Reshaping a nanobody against a PqqD family protein

The target was a PqqD family protein from Tistrella, possibly a single domain of it: MGKRVVIPDDVLCQIIGETVVIFDVRSGEYLALDGVGARFWQLCQEDGDLNKAVAVLLQEYEVGEETLRADIAELVDELAAARVLTVTEA

The starting binder was a nanobody of 118 residues: EVQLVESGGGLVQPGGSLRLSCAASGYSLSRYTVGWYRQAPGKGREFVAAIDSGGSTEYADSVKGRFTISRDNSKNTVYLQMNSLRAEDTAVYYCAARHPFMSTFQYWGQGTQVTVSS

Here is the predicted structure of the unmutated complex.
């Protein structure tokens, strides 16, 4: 996982407590992240380096590294399929 | 592409049983929360049952004791066993799945009709 993510400028989101609600203008649909997913999104808003985001999450949550990396990779695939983030190579 | 396909619906008499299946293709359900919802004509979708990746289950009060949700990760399939069916159980039943880090369901099946005729 040496990849980066970028949140496109036309993706709208709002943070409500620990929940991130993301609006896809093109589809008119919403999706929402909470817990680890919401924190991951916030980290990506600051810095798109996936390894750095995982390192922060490992410090903040009681979770195994291998499990977290697999869950994050799947989450990234879901968010990219929804066109609310883009995966690039670092 | 992820696709959810429900099967096992049909016509059944009151008191009868059906088992619904939700099979996924294009993705593994093993780490996803899977739920069943139902919708009668002219009404909104109603929660029926859900099972998370750890096997924990939740049921709507109206179906507790009659319906059982289970998963078989080796077949990438989730089941809804429906016993003691009643006329008010008549609906289209939908399977849905969400990633554990999401609070919204991203994948929905096309639905399977369950009709309980009195």
């Amino acid at each position: 996982m040496g990849k980066r993510v970028v949140i496109p400028d036309d993706v709208l989101c709002q943070i409500i407590g620990e929940t991130v609600v993301i609006f896809d203008v093109r589809s008119g649909e919403y999706l929402a992240l909470d817990g680890v997913g919401a924190r991951f999104w916030q980290l990506c808003q600051e810095d798109g380096d996936l390894n750095k985001a995982v390192a922060v999450l490992l410090q903040e949550y009681e979770v195994g590294e291998e499990t977290l990396r697999a869950d994050i990779a799947e989450l990234v695939d879901e968010l990219a399929a929804a066109r609310v983030l883009t995966v690039t190579e670092a | 592409e992820v696709q959810l396909v429900e099967s096992g619906g049909g016509l059944v008499q009151p008191g009868g049983s059906l088992r619904l299946s939700c099979a996924a293709s294009g993705y593994s359900l093993s780490r996803y929360t899977v739920g069943w919802y139902r919708q009668a004509p002219g009404k909104g979708r109603e929660f029926v049952a859900a099972i998370d990746s750890g096997g924990s289950t939740e049921y709507a009060d109206s179906v507790k004791g009659r319906f059982t949700i289970s998963r078989d990760n080796s077949k990438n399939t989730v089941y809804l066993q429906m016993n003691s069916l009643r006329a008010e159980d008549t609906a289209v039943y939908y399977c849905a799945a969400r990633h554990p880090f999401m609070s919204t369901f991203q994948y929905w099946g096309q639905g399977t009709q369950v009709t309980v005729s009195s």

Residues are numbered sequentially along each chain, with no antibody scheme applied. Every structure here was predicted, and every verdict on binding was computed from those structures, not measured.

The site on the target combined a strand running from Tyr30 to Leu33, a loop residue at Asp34, and helical surface around Val36, Gly37 and the stretch from Leu68 to Leu79. The nanobody's CDR3 lay against the strand and the hydrophobic side of the helices, while CDR1 met the acidic Asp71, Glu74 and Glu78. The starting design served as the first lead.

The first variant combined p.Ser103Asn and p.Gln106Pro in CDR3. Ser103 had formed a backbone hydrogen bond with the target's Ala32, and Gln106 had only grazed the target's Leu31 and Glu78. The result was a large predicted loss, with no reliable binding pose. Proline restricts the backbone and may have bent the loop away from the strand, though the asparagine could also have contributed.

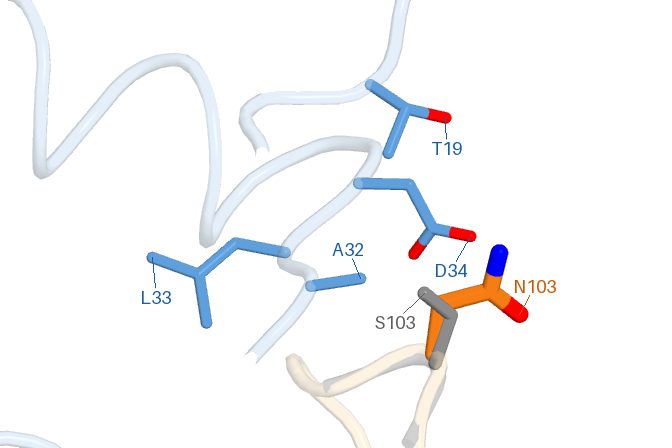
The p.Ser103Asn replacement near target Thr19, Ala32, Leu33 and Asp34, with the old side chain in gray, the new one in orange and target residues in blue. These views use one predicted model apiece and draw its polar contacts as dashes; the text counts only contacts that most of the models share.

Next came p.Phe101Lys with p.Tyr107Ile. Phe101 had nestled among the target's Val36, Gly37, Leu68, Asp71, Ile72 and Leu75, its backbone hydrogen-bonded to that of Asp34. Tyr107 had rested on the target's Glu78 and hydrogen-bonded to it. The modelled interface deteriorated sharply, and the nanobody could not be placed with confidence. Burying a charge in a mostly hydrophobic pocket is costly, and isoleucine has no hydroxyl to offer a glutamate, so either replacement could have been responsible.

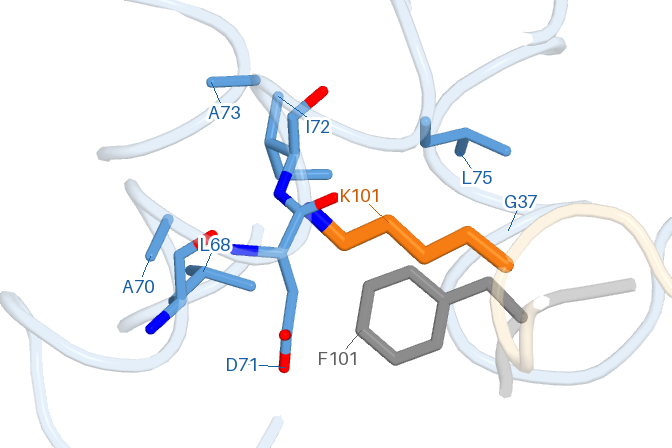
The p.Phe101Lys replacement, laid onto the earlier design's pose, among target Gly37, Leu68, Asp71, Ile72 and Leu75.

Another variant paired p.Tyr27His in CDR1 with p.Phe101Val. Tyr27 had just brushed the target's Glu74, whereas Phe101 sat in the pocket. This pair was predicted to be severely damaging and gave no trustworthy pose. Valine is hydrophobic but much smaller than phenylalanine, and it probably left the pocket underfilled.

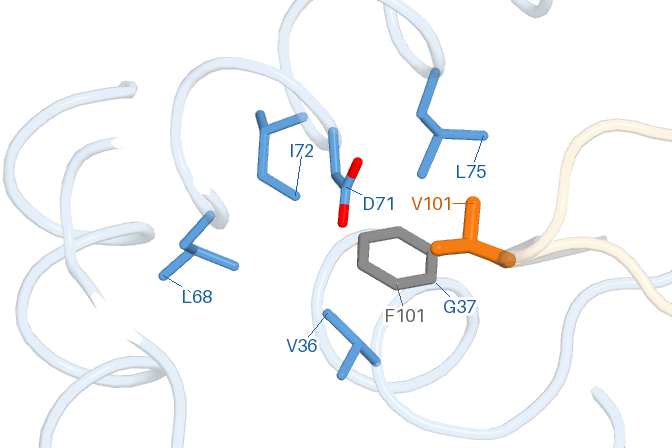
The p.Phe101Val replacement with target Val36, Gly37, Leu68, Asp71, Ile72 and Leu75.

The replacements p.Tyr32Thr and p.Phe101Thr exchanged two aromatic rings: the one in the pocket, and Tyr32 of CDR1, which had leaned on the target's Glu78 and hydrogen-bonded to it. The variant underperformed in silico by a wide margin, and its placement was uncertain. Threonine was probably too short to reproduce either interaction, and it also brought a polar group to the pocket.

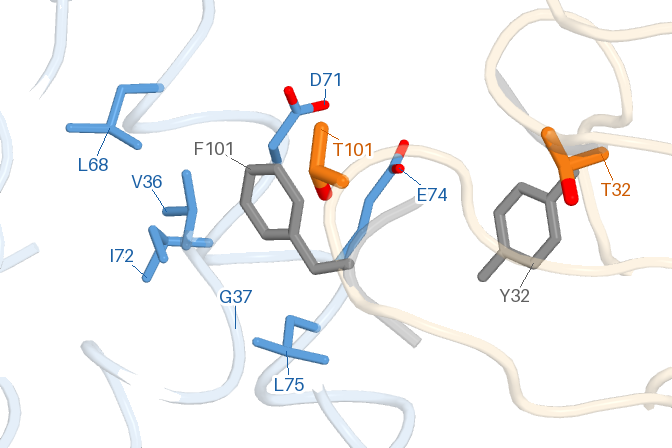
The p.Phe101Thr and p.Tyr32Thr replacements, laid onto the earlier design's pose, near target Val36, Leu68, Ile72, Glu74 and Leu75.

With p.Tyr27Met and p.Phe101Ile, the lightly engaged Tyr27 and the pocket-bound Phe101 both became nonaromatic hydrophobic residues. A large predicted loss followed, again without a dependable pose. Isoleucine branches close to the backbone and lacks a flat ring, which suggested that shape mattered here as well as hydrophobicity.

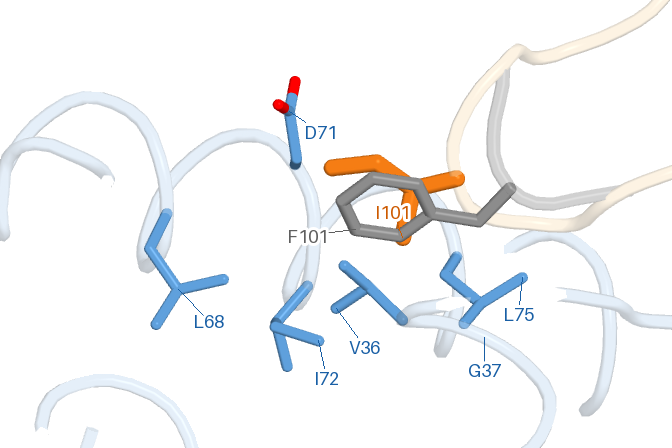
The p.Phe101Ile replacement, laid onto the earlier design's pose, with target Val36, Gly37, Leu68, Asp71, Ile72 and Leu75.

The next variant carried p.Phe101Leu and p.Thr104Ser. Away from the Phe101 pocket, Thr104 had touched the target's Leu31 and Ala32 and hydrogen-bonded to the Ala32 backbone. The variant underperformed in silico, clearly but less drastically than those before it, and no pose was convincing. Leucine may have imitated part of the ring without matching its reach, while serine kept the hydroxyl of threonine but gave up its methyl group.

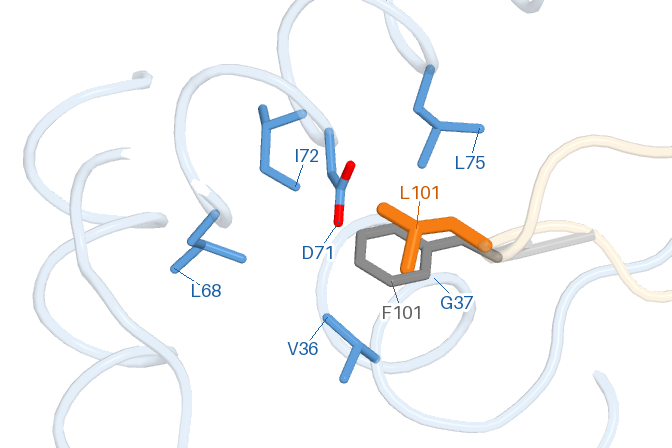
The p.Phe101Leu replacement among target Val36, Gly37, Leu68, Asp71, Ile72 and Leu75.

The same p.Phe101Leu was then joined by p.Arg31Tyr in CDR1, where Arg31 had formed salt bridges with the target's Asp71 and Glu74. This combination was predicted to destabilize the complex greatly, and the binding geometry was unresolved. Losing a positive charge beside the acidic helix may have compounded a poorer fit in the pocket.

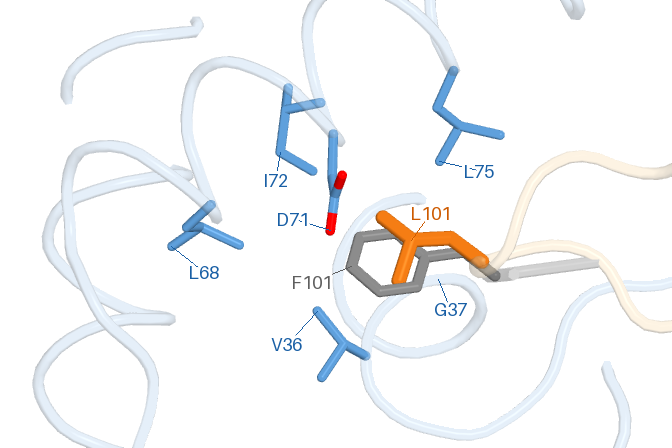
The p.Phe101Leu replacement, with target Val36, Gly37, Leu68, Asp71, Ile72 and Leu75 drawn around it.

In another pairing, p.Phe101Leu came with p.Met102Arg. Next to the pocket residue, Met102 had lain against the target's Leu31, Leu33 and Leu75. The modelled interface deteriorated badly, leaving no credible pose. Beyond the loss of the ring, a charged arginine seemed poorly suited to a patch of leucines.

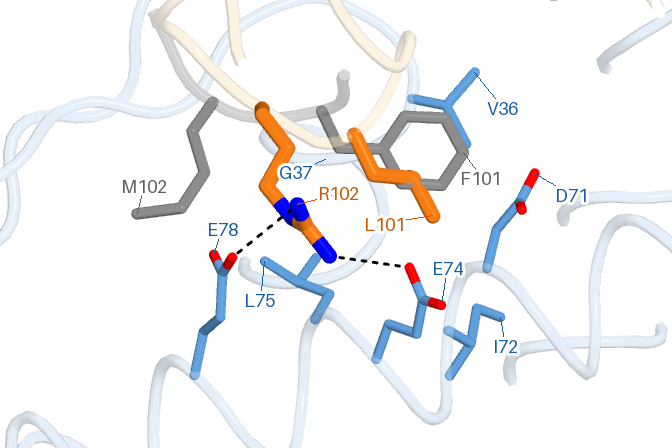
The p.Phe101Leu and p.Met102Arg replacements near target Val36, Asp71, Ile72, Leu75 and Glu78.

A further variant introduced p.Thr33Val and p.Ser103Val. The nanobody's Thr33 had made no consistent contact with the target, and Ser103 had supplied its backbone hydrogen bond to the target's Ala32. This brought a predicted gain, and the variant became the current lead. Val103 kept the backbone bond and added packing against the target's Ala32, Leu33 and Asp34, while Val33 stayed out of steady contact. Valine favors extended backbones and offers a compact nonpolar surface, so it plausibly suited the strand edge, although an indirect effect of Val33 could not be excluded.

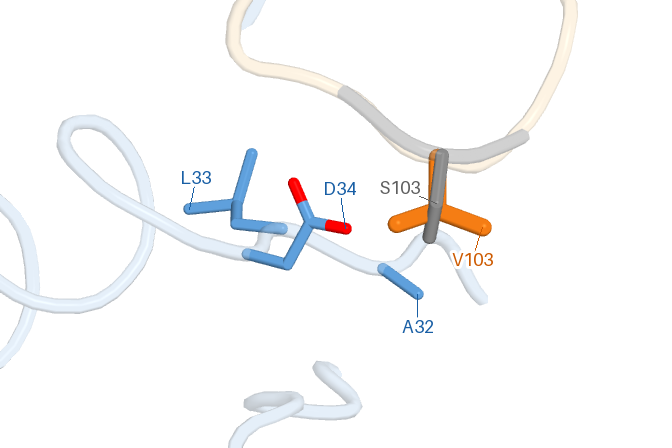
The p.Ser103Val replacement beside target Ala32, Leu33 and Asp34.

On that background, p.Arg31Ser and p.Tyr32Lys altered CDR1. In the current lead, Arg31 had a salt bridge with the target's Glu74, and Tyr32 a hydrogen bond with Glu78. The pair was predicted to be advantageous, and both replacements were carried forward. Ser31 hydrogen-bonded to Glu74, and Lys32 took over the salt bridge to it. Contacts also shifted elsewhere: the nanobody's Tyr27 now lay against Glu78 and hydrogen-bonded to it, Tyr107 and Met102 let go of that glutamate, and Gln106 settled on the target's Leu31. The benefit may have come from this wider rearrangement as much as from either new side chain.

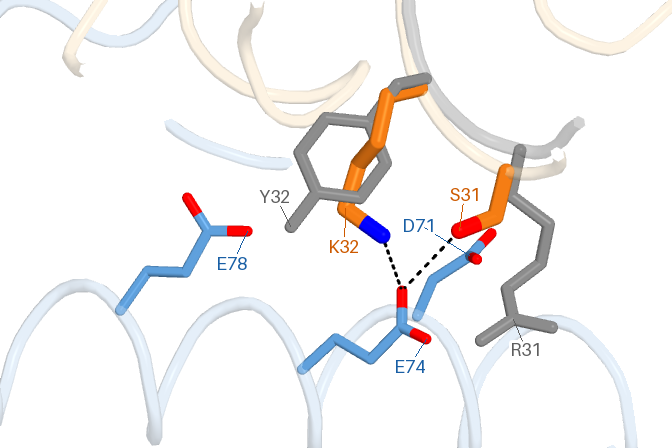
The p.Arg31Ser and p.Tyr32Lys replacements with target Asp71, Glu74 and Glu78.

Then came p.Ser31Asp and p.Thr104Pro. Ser31 had hydrogen-bonded to the target's Glu74, while Thr104 had contacted the target's Tyr30, Leu31 and Ala32 and bonded to the Ala32 backbone. Relative to the current lead this was a large predicted loss, and no firm pose emerged. Aspartate would likely be repelled by the acidic helix, and proline has neither a hydroxyl nor a backbone NH to donate to the strand.

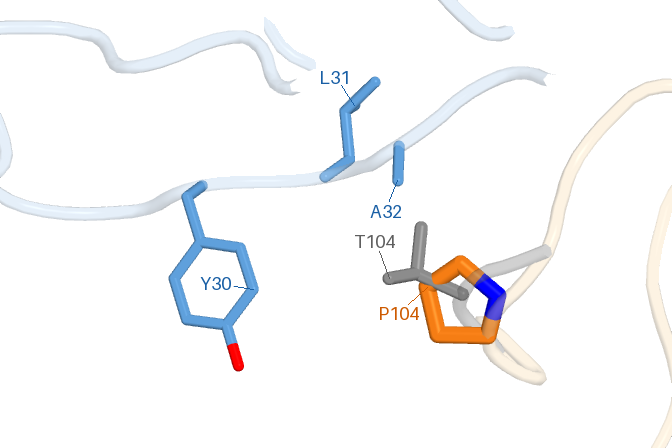
The p.Thr104Pro replacement next to target Tyr30, Leu31 and Ala32.

The following variant combined p.Ser31Arg, a return to the starting residue, with p.Gln106Leu. Ser31 had held the target's Glu74 by a hydrogen bond, and Gln106 had rested on the target's Leu31. The modelled interface improved, making this the current lead. Arg31 formed salt bridges with Asp71 and Glu74, now alongside Lys32, and Leu106 kept the contact with Leu31. Thr104 lost its packing against the target's Tyr30 and Ala32 but retained its hydrogen bond. Extra positive charge at the helix and a leucine-to-leucine contact at the strand were both plausible benefits, and their shares could not be separated.

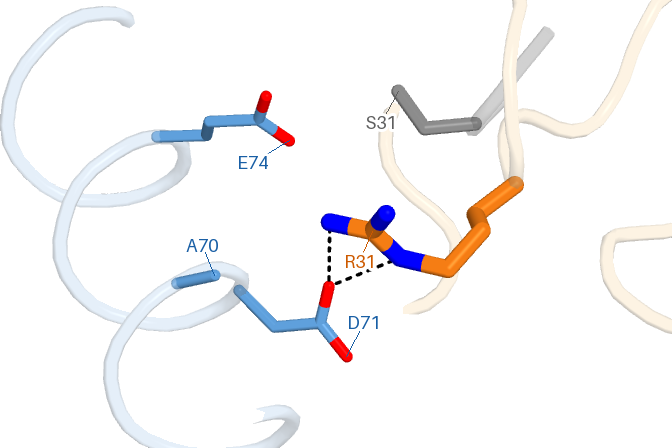
The p.Ser31Arg replacement near target Ala70, Asp71 and Glu74.

Two conservative replacements, p.Met102Leu and p.Thr104Ser, were tested next. Met102 had reached the target's Leu33, Leu75 and Leu79, and Thr104 had touched the target's Leu31 and bonded to the Ala32 backbone. The variant underperformed the current lead in silico. Ser104 preserved those interactions, but Leu102 no longer reached Leu79, and Phe101 lost its backbone hydrogen bond with Asp34. The shorter, branched leucine may have nudged the loop out of position, though serine's part remained unknown.

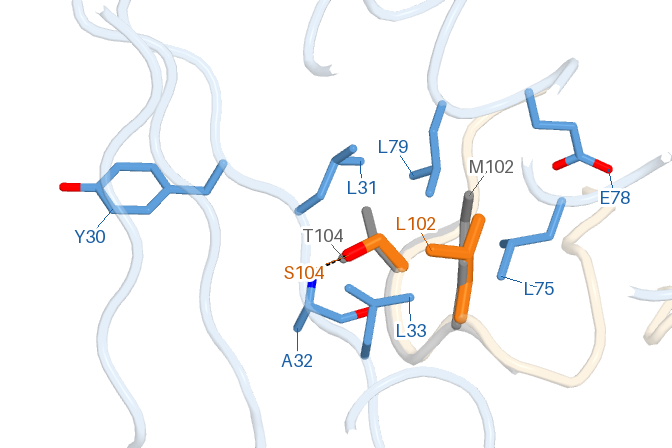
The p.Met102Leu and p.Thr104Ser replacements with target Leu31, Ala32, Leu33, Leu75 and Leu79.

Another variant brought together p.His99Phe and p.Val103Leu. His99 had lain along the target's Asp71, Glu74, Leu75 and Glu78 and hydrogen-bonded to the Asp71 backbone. Val103 had paired with the backbone of the target's Ala32 and touched that residue and Asp34. The complex was predicted to be strongly destabilized, with no reliable pose. A phenyl ring could not replace histidine's hydrogen bond among the acidic residues, and leucine may have fitted the strand edge less well than valine.

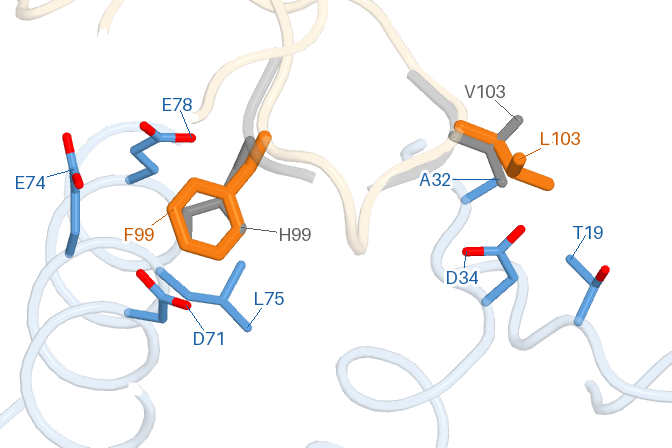
The p.His99Phe and p.Val103Leu replacements near target Ala32, Asp34, Asp71, Glu74, Leu75 and Glu78.

With p.Val103Trp and p.Thr104Leu, larger side chains took over the two positions that had lain along the target's strand and hydrogen-bonded to its Ala32. They were predicted to be highly damaging. Trp103 kept the contacts of valine, but Leu104 lost the hydrogen bond and touched the target's Tyr30 and Ala32 in place of Leu31. His99 also slipped off the target's Glu78, and Met102 off Leu79. The added bulk probably displaced CDR3, on top of the cost of removing a hydroxyl.

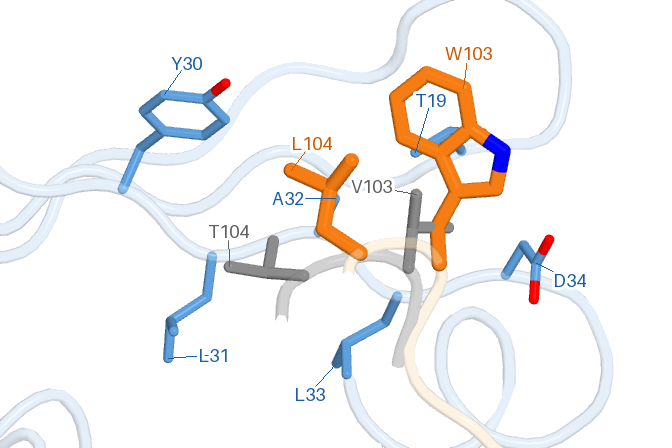
The p.Val103Trp and p.Thr104Leu replacements along target Tyr30, Leu31, Ala32, Leu33 and Asp34.

The replacements p.Phe101Ile and p.Met102Ile changed the residue in the pocket and its neighbor on the target's Leu33, Leu75 and Leu79. The modelled interface deteriorated steeply, and the nanobody's position was left in doubt. Adjacent isoleucines probably lacked both the breadth of the ring and the flexible reach of methionine.

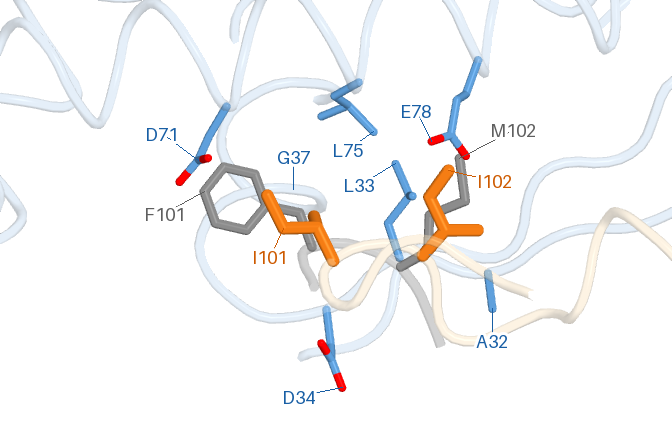
The p.Phe101Ile and p.Met102Ile replacements near target Leu33, Asp34, Gly37, Asp71 and Leu75.

The best design overall was the lead that emerged from p.Ser31Arg and p.Gln106Leu. It differed from the start by p.Tyr32Lys, p.Thr33Val, p.Ser103Val and p.Gln106Leu, had a confidently modelled interface, and far outperformed the starting nanobody in silico.

Its sequence was: EVQLVESGGGLVQPGGSLRLSCAASGYSLSRKVVGWYRQAPGKGREFVAAIDSGGSTEYADSVKGRFTISRDNSKNTVYLQMNSLRAEDTAVYYCAARHPFMVTFLYWGQGTQVTVSS

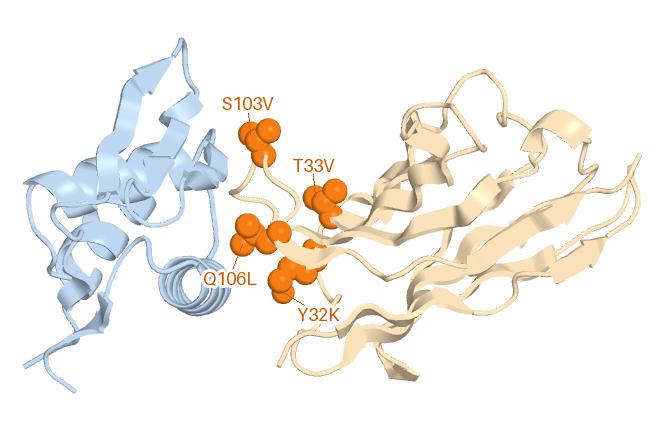
The final complex, with the target in pale blue, the nanobody in pale orange and the side chains that differ from the start as orange spheres.

Because replacements always came in pairs, the lessons for single positions remained inferences. The predictions favored a CDR3 with Phe101 filling the pocket around the target's Val36, Leu68, Ile72 and Leu75, and with a long, flexible Met102 reaching the neighboring leucines. Every variant that replaced Phe101 was a predicted loss, though no other aromatic residue was tried there. Along the target's strand, they favored a compact Val103, a hydrogen-bonding Thr104 and a nonpolar Leu106. At the acidic helix, they favored positive charge from Arg31 and Lys32, supported by hydrogen bonds from His99 and Tyr27. They argued against smaller or charged residues in the pocket, negative charge facing the helix, and proline or added bulk where CDR3 met the strand.